Side chain replacements in a minibinder against an Enterococcus Fido domain

Target, a Fido domain-containing protein from Enterococcus: MTIYLSEKQIIKMNVVLIKSQTPNEEIGLRDPSGLAMAVKQPQQIVFSKELYPSMEEKAAILLINLIKKHPFHNANKRTAFMATDVFFKLNHYETFFEQNQTIAFLVHIAKYDENKFDTLKRSTSDYLRKYTRKS

Starting binder, 63 residues: MKEYTLEDFKKLLEKVREKYGEEAAEVLKDEMEEAIKEPPEDFIVLALIVEFLLDNKPIIKKL

A model of the two together, with the target as the first chain:
């Protein structure tokens, strides 16, 4: 059974990242409903079936929404990266994300055309699958 | 699920102090004290947060 992250846990990630790396940045939620949606989507059920059945699909929709919905004032991409890494490890996966490569991929997500969302979901899932392994 | 003891977390916290300084370590110590009052998975998530910070370089530039 998949262990999901809560809003409180993701807020904690954002706070810790800012205080440890960029303490002069404002802490806070810009869009609380956007955070709630991002947290909820990975576990969405439609017609008694998981909308995102695989771990990489669940993690991909979480990652994309944290970036696209921009729920925090600062550190949205850093929070999204950490949340993704923690989500996999919490669910008994190992991660092998190279930091510079992954940051570049997150920037790509942020700039990607939202009219092609299915393509973005697939490419993001593929990236995550490539750099994770079930333990 | 990986199991973390308080002693495991103390070791992680000392590594954070070395890498990021006293203020960062105190923030994480305060978060740990709050996590003890919450469900056990919060403590595990906090430990994984700390491991992320130790495994990766600070991302200071605006993305």
């Amino acid at each position: 059974m998949t262990i999901y992250l809560s809003e409180k846990q993701i807020i904690k990630m954002n706070v810790v990242l800012i205080k440890s790396q960029t303490p002069n940045e404002e802490i806070g939620l810009r869009d609380p409903s956007g955070l709630a949606m991002a947290v909820k989507q990975p576990q969405q059920i439609v017609f008694s079936k998981e909308l995102y059945p695989s771990m990489e699909e669940k993690a991909a929709i979480l990652l994309i929404n944290l970036i696209k919905k921009h729920p925090f004032h600062n550190a949205n991409k850093r929070t999204a990266f950490m949340a993704t890494d923690v989500f996999f490890k919490l669910n008994h996966y190992e991660t092998f994300f190279e930091q510079n490569q992954t940051i570049a991929f997150l920037v790509h997500i942020a700039k990607y055309d939202e009219n092609k969302f299915d393509t973005l979901k697939r490419s993001t899932s593929d990236y995550l699958r490539k750099y994770t392994r079930k333990s | 699920m990986k199991e973390y003891t308080l002693e495991d977390f103390k070791k992680l916290l000392e590594k954070v102090r070395e890498k990021y300084g006293e203020e960062a370590a105190e923030v994480l110590k305060d978060e740990m004290e709050e996590a003890i009052k919450e469900p056990p998975e919060d403590f595990i998530v906090l430990a994984l947060i700390v491991e992320f910070l130790l495994d990766n370089k600070p991302i200071i530039k605006k993305l």

The site is mostly helical. Binder helix 2 runs past target residues Lys12, Val16, Lys19 and Ser20. Helix 3 covers the target's nonpolar Met13, Phe81, Met82, Val86 and Leu90, and the binder's C-terminal end reaches target Arg78 and Ile103.

All structures and outcomes here are computed predictions, unverified by experiment. Each trial alters the parent sequence, meaning the best binder so far.

1. L48I and L53E are made together. Leu48 rests against the target's Val86, Lys89 and Leu90, and Leu53 against its Met82. Computed binding goes down. Ile48 keeps the same partners, while Glu53 leaves Met82 to hydrogen bond with target Ser20 and Gln21. Losing that nonpolar contact may be the cost, though neither replacement is tested alone.

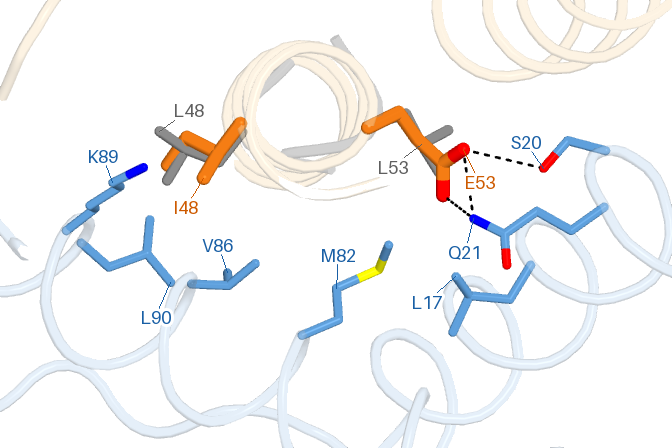
L48I and L53E near target Ser20, Gln21, Met82, Val86 and Leu90, with old side chains gray, new ones orange and target residues blue. In every panel, a dashed line is a polar contact in that particular model; the text goes by what most predictions agree on, which may be fewer bonds.

2. V45S is paired with N56P. Val45 touches the target's Gln9 and Leu90, while Asn56 only grazes its Phe81 and Gln99. The result is a large predicted loss. The binder cannot be placed reliably, so the new contacts are unknown. Proline may disrupt helix 3, and serine offers less nonpolar surface.

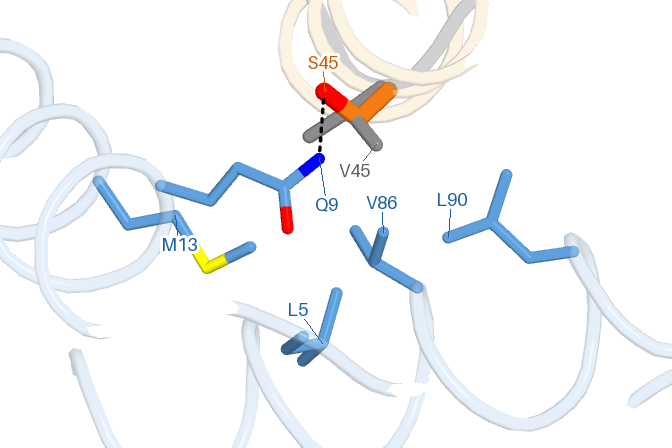
V45S beside target Gln9, Met13, Val86 and Leu90.

3. D42E lengthens an acidic side chain that hydrogen bonds to target Gln9. Computed binding rises sharply, and the replacement enters the parent sequence. Glu42 keeps the bond, lies against Gln9 and adds a salt bridge to target Lys12. The extra methylene probably gives the carboxylate the reach it needs.

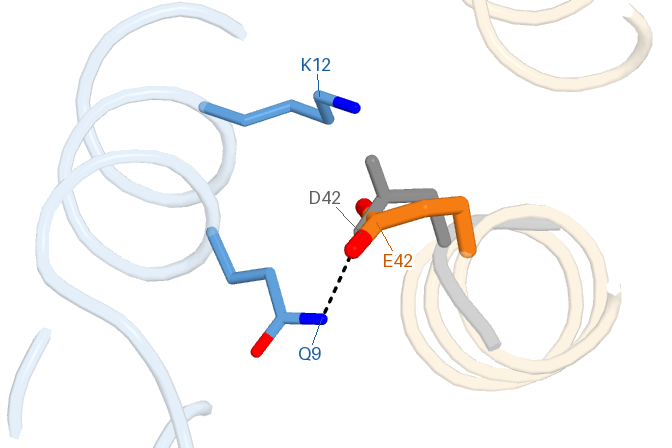
D42E with target Gln9 and Lys12.

4. E41K comes with I59A. Glu41 has no steady target contact, while Ile59 leans on the target's Arg78 and Ile103 and makes backbone hydrogen bonds to its Gln21 and Arg78. A large predicted loss follows. Lys41 reaches target Ile3 and the Tyr4 backbone, but Ala59 hardly meets the target, and the Glu42 salt bridge disappears. Lost bulk at 59 is a plausible cause, although the charge reversal may contribute.

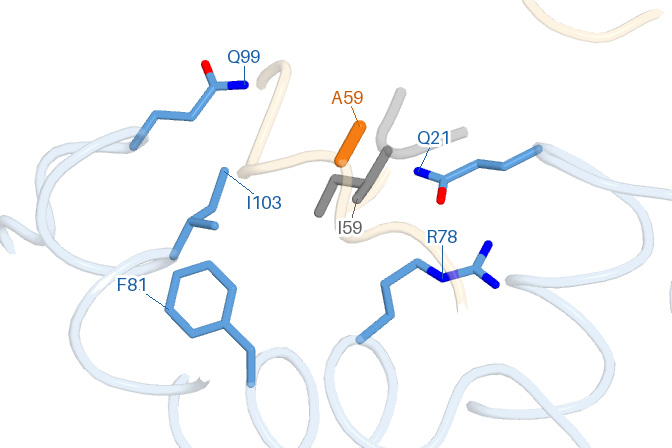
I59A near target Gln21, Arg78, Gln99 and Ile103.

5. L48D puts an acid in place of the leucine lying against target Val86, Lys89 and Leu90. Computed binding drops. Asp48 retains only Val86 and forms no salt bridge with Lys89. A short, charged group probably suits this largely nonpolar patch poorly.

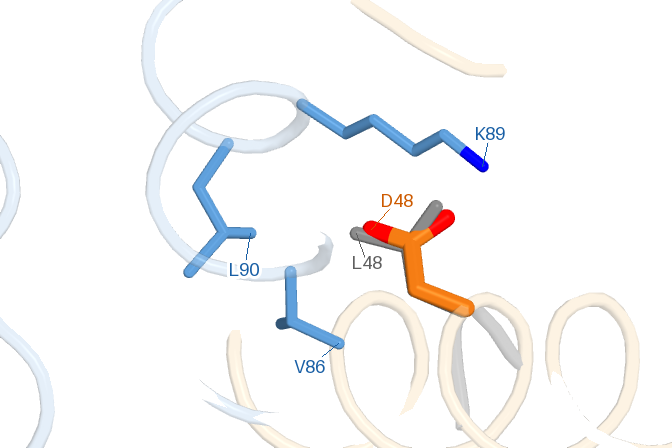
L48D with target Val86, Lys89 and Leu90.

6. I59F substitutes an aromatic ring for the isoleucine touching target Arg78 and Ile103. Predicted binding is about the same, so the parent sequence stays. Phe59 touches both residues and target Gln99, but loses the backbone hydrogen bonds. The position seems to have room for another bulky, nonpolar shape.

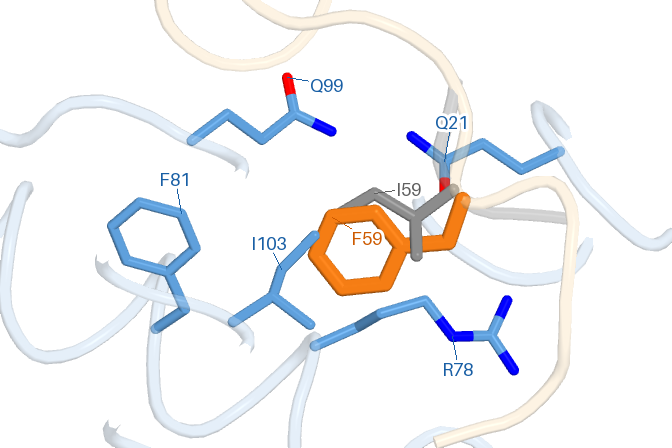
I59F near target Arg78, Gln99 and Ile103.

7. A24Q enlarges a helix 2 residue that touches target Ser20. This brings a predicted gain and is carried forward. Gln24 still rests on Ser20, while binder Tyr20 and Leu53 pick up target Gln21 and binder Glu23 loses a salt bridge to target Lys19. A larger polar side chain may seat the helix better, but these mixed shifts give no clear explanation.

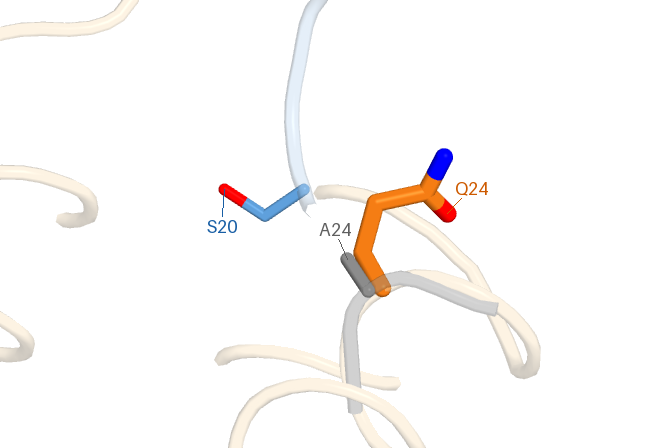
A24Q beside target Ser20, with the old binder laid onto the new pose.

8. N56G removes a side chain that now lies against target Phe81. Computed binding falls steeply. Gly56 has no steady contact, and the binder's Tyr20 and Leu53 let go of target Gln21. Both the missing side chain and glycine's tendency to loosen a helix could be responsible.

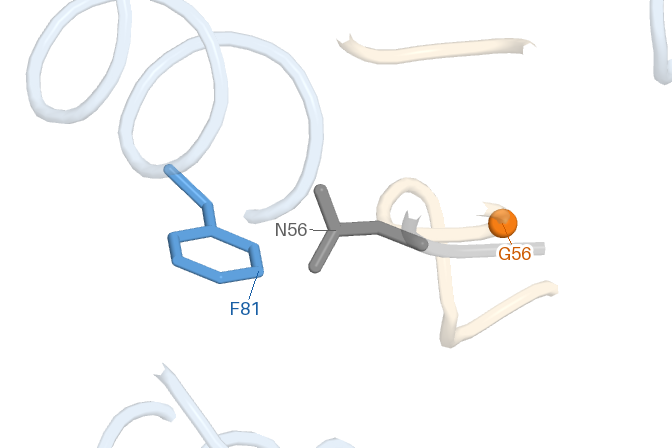
N56G beside target Phe81.

9. F52T is combined with P58G. Phe52 covers the target's Phe81, Met82 and Asp85, and Pro58 touches its Gln99. Computed binding goes up, and both replacements join the parent sequence. Thr52 stays against Met82 and Asp85 and hydrogen bonds to the latter, while Gly58 only brushes the target. Binder Ile60 now meets Phe81, and Gln24 bonds to the target's Ser20 backbone. The hydroxyl, the removal of a helix proline, or both may explain the gain.

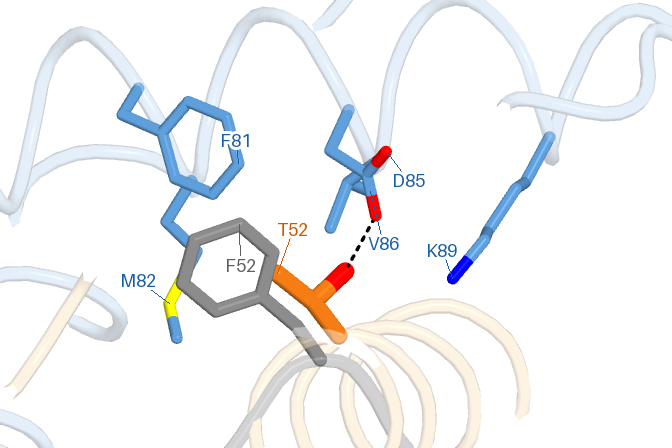
F52T near target Phe81, Met82 and Asp85.

10. V45K introduces a long, positive side chain where valine touches target Gln9. The outcome is a predicted loss. Lys45 hydrogen bonds to Gln9 and reaches target Leu90, so its own contacts do not account for the result. Placing a charge among nonpolar residues may cost more than the bond returns.

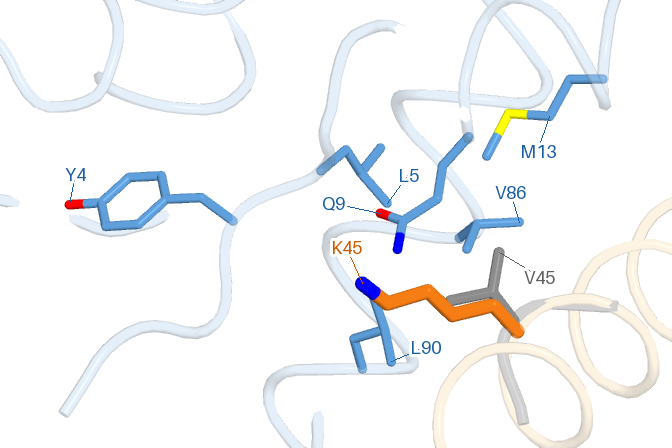
V45K near target Gln9, Met13, Val86 and Leu90.

11. Q24T shortens the residue that touches target Ser20 and bonds to its backbone. Computed binding holds level, and Gln24 is kept. Thr24 preserves the contact without the hydrogen bond, which suggests that the bond is dispensable.

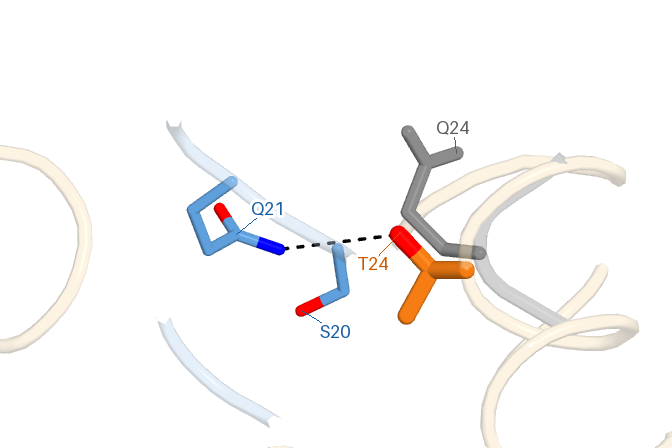
Q24T with target Ser20 and Gln21.

12. G58D adds an acidic side chain where glycine skims target Gln99 and Ile103. There is no clear predicted change, and Gly58 stays. Asp58 lies against Gln99, a contact that appears to add little.

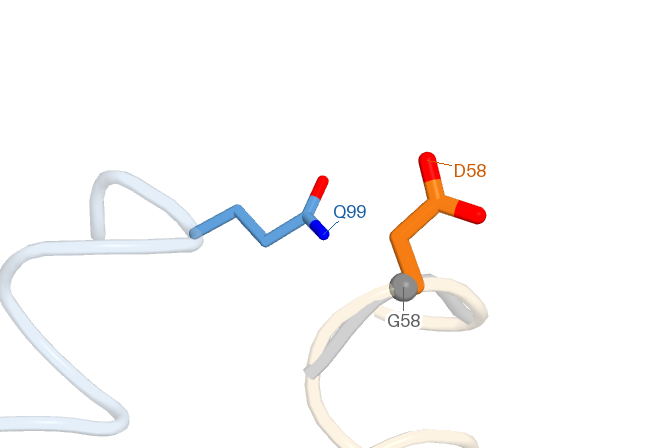
G58D beside target Gln99.

13. E41S and L53V shrink two side chains. Glu41 lightly touches target Gln9, and Leu53 sits against target Met82. The pair gives a large predicted loss. Ser41 has no steady contact, and Val53 scarcely reaches Met82. As in trial 1, weaker coverage of Met82 is a likely factor, but position 41 cannot be ruled out.

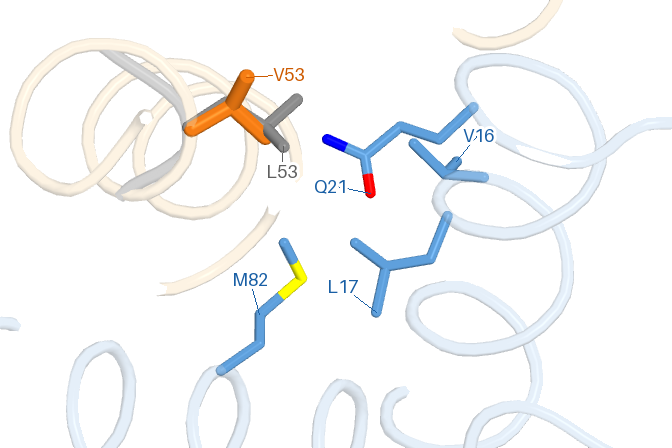
L53V near target Val16, Leu17, Gln21 and Met82.

14. T52E replaces the threonine that touches target Met82 and hydrogen bonds to target Asp85. Computed binding goes down. Glu52 gains a salt bridge to target Lys89, but gives up the hydrogen bond and puts its negative charge close to Asp85. Repulsion between the acids probably outweighs the new pairing.

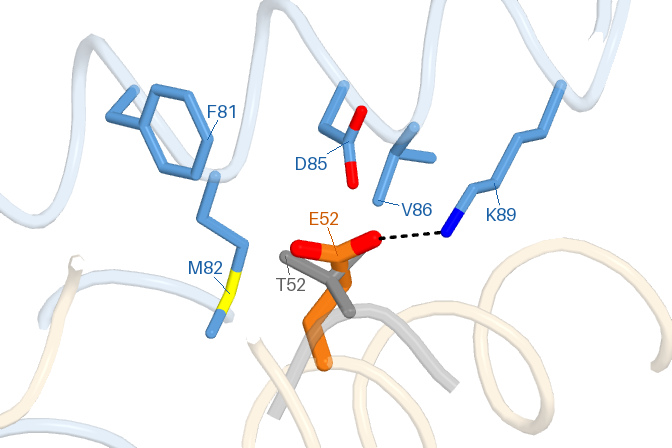
T52E near target Met82, Asp85, Val86 and Lys89.

15. I36L alters a helix 2 residue with no steady target contact. Predicted binding is essentially unchanged, and Ile36 is retained. Leu36 also stays clear of the target, so this conservative swap probably has little to act on.

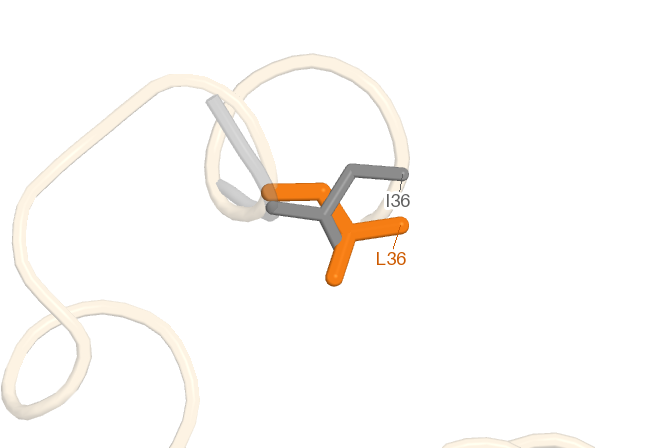
I36L, with no target residue close enough to be drawn.

16. Y20F accompanies L48V. Binder Tyr20 touches target Gln21, and Leu48 meets the target's Val86, Lys89 and Leu90. Computed binding stays about where it was, and neither is adopted. Phe20 and Val48 keep all those partners, suggesting that the hydroxyl and leucine's full length are both optional.

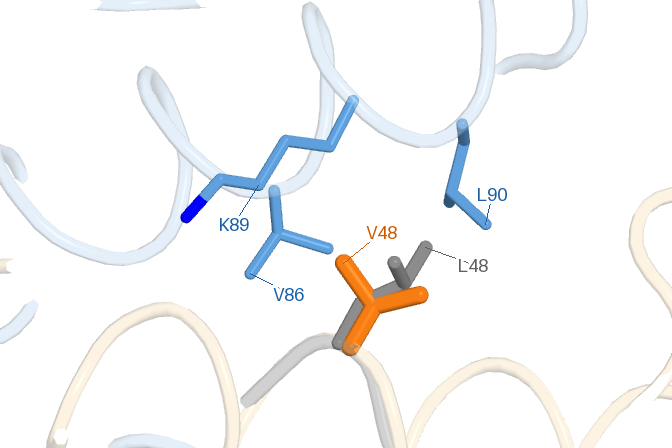
L48V with target Val86, Lys89 and Leu90.

17. I59L moves the branch point of a side chain now set against the target's Phe81, Phe97, Gln99 and Thr102. The prediction is about even, so Ile59 remains. Leu59 trades Phe97 for target Ile103. As with phenylalanine earlier, a different large nonpolar residue seems to serve equally well.

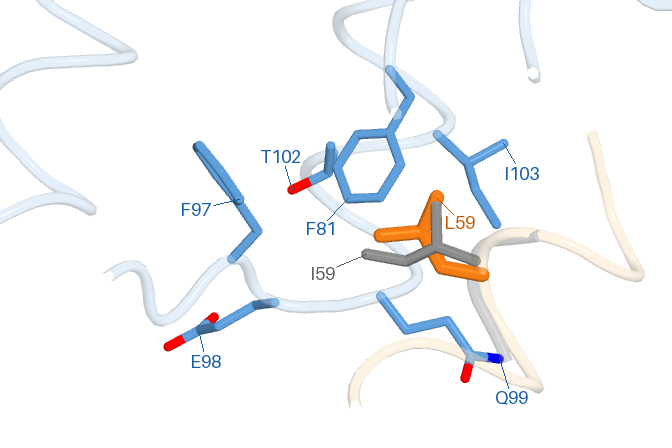
I59L near target Phe81, Phe97, Gln99, Thr102 and Ile103.

The best design overall comes from trial 9. It carries A24Q, D42E, F52T and P58G, has a confidently modelled interface, and shows a large predicted gain over the start.

Final binder: MKEYTLEDFKKLLEKVREKYGEEQAEVLKDEMEEAIKEPPEEFIVLALIVETLLDNKGIIKKL

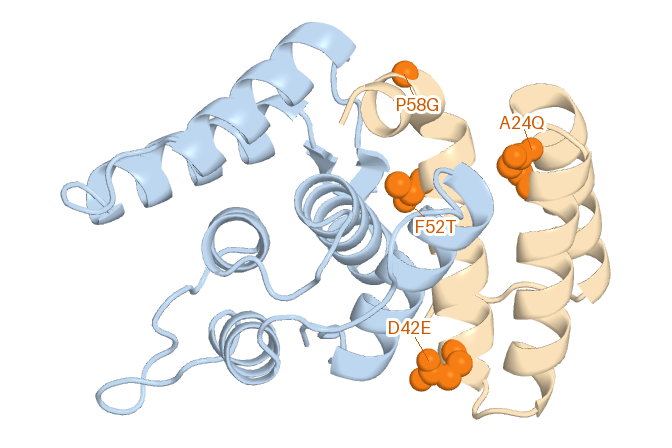
The whole final complex, with the target pale blue, the binder pale orange and side chains that differ from the start as orange spheres.

Against this target, the predictions favor a largely nonpolar helix 3 face with well-placed polar partners. Binder position 48 suits an aliphatic residue against target Val86 and Leu90, and 45 does better with valine than lysine. Paired replacements suggest keeping leucine at 53 for target Met82 and a bulky nonpolar residue at 59, near target Phe81. Asn56 is worth keeping against that same ring.

Among the polar contacts, the clearest preference is glutamate over aspartate at binder position 42, beside target Gln9 and Lys12. Glutamine or threonine suits 24, next to target Ser20. Threonine at 52 complements target Asp85, though its predicted gain comes together with the removal of Pro58.

The predictions argue against aspartate at 48, an acid at 52 facing target Asp85, and glycine or probably proline at 56. They also advise caution in shrinking 53 or 59. A new hydrogen bond or salt bridge can still come with a predicted loss when its charge sits in unsuitable surroundings.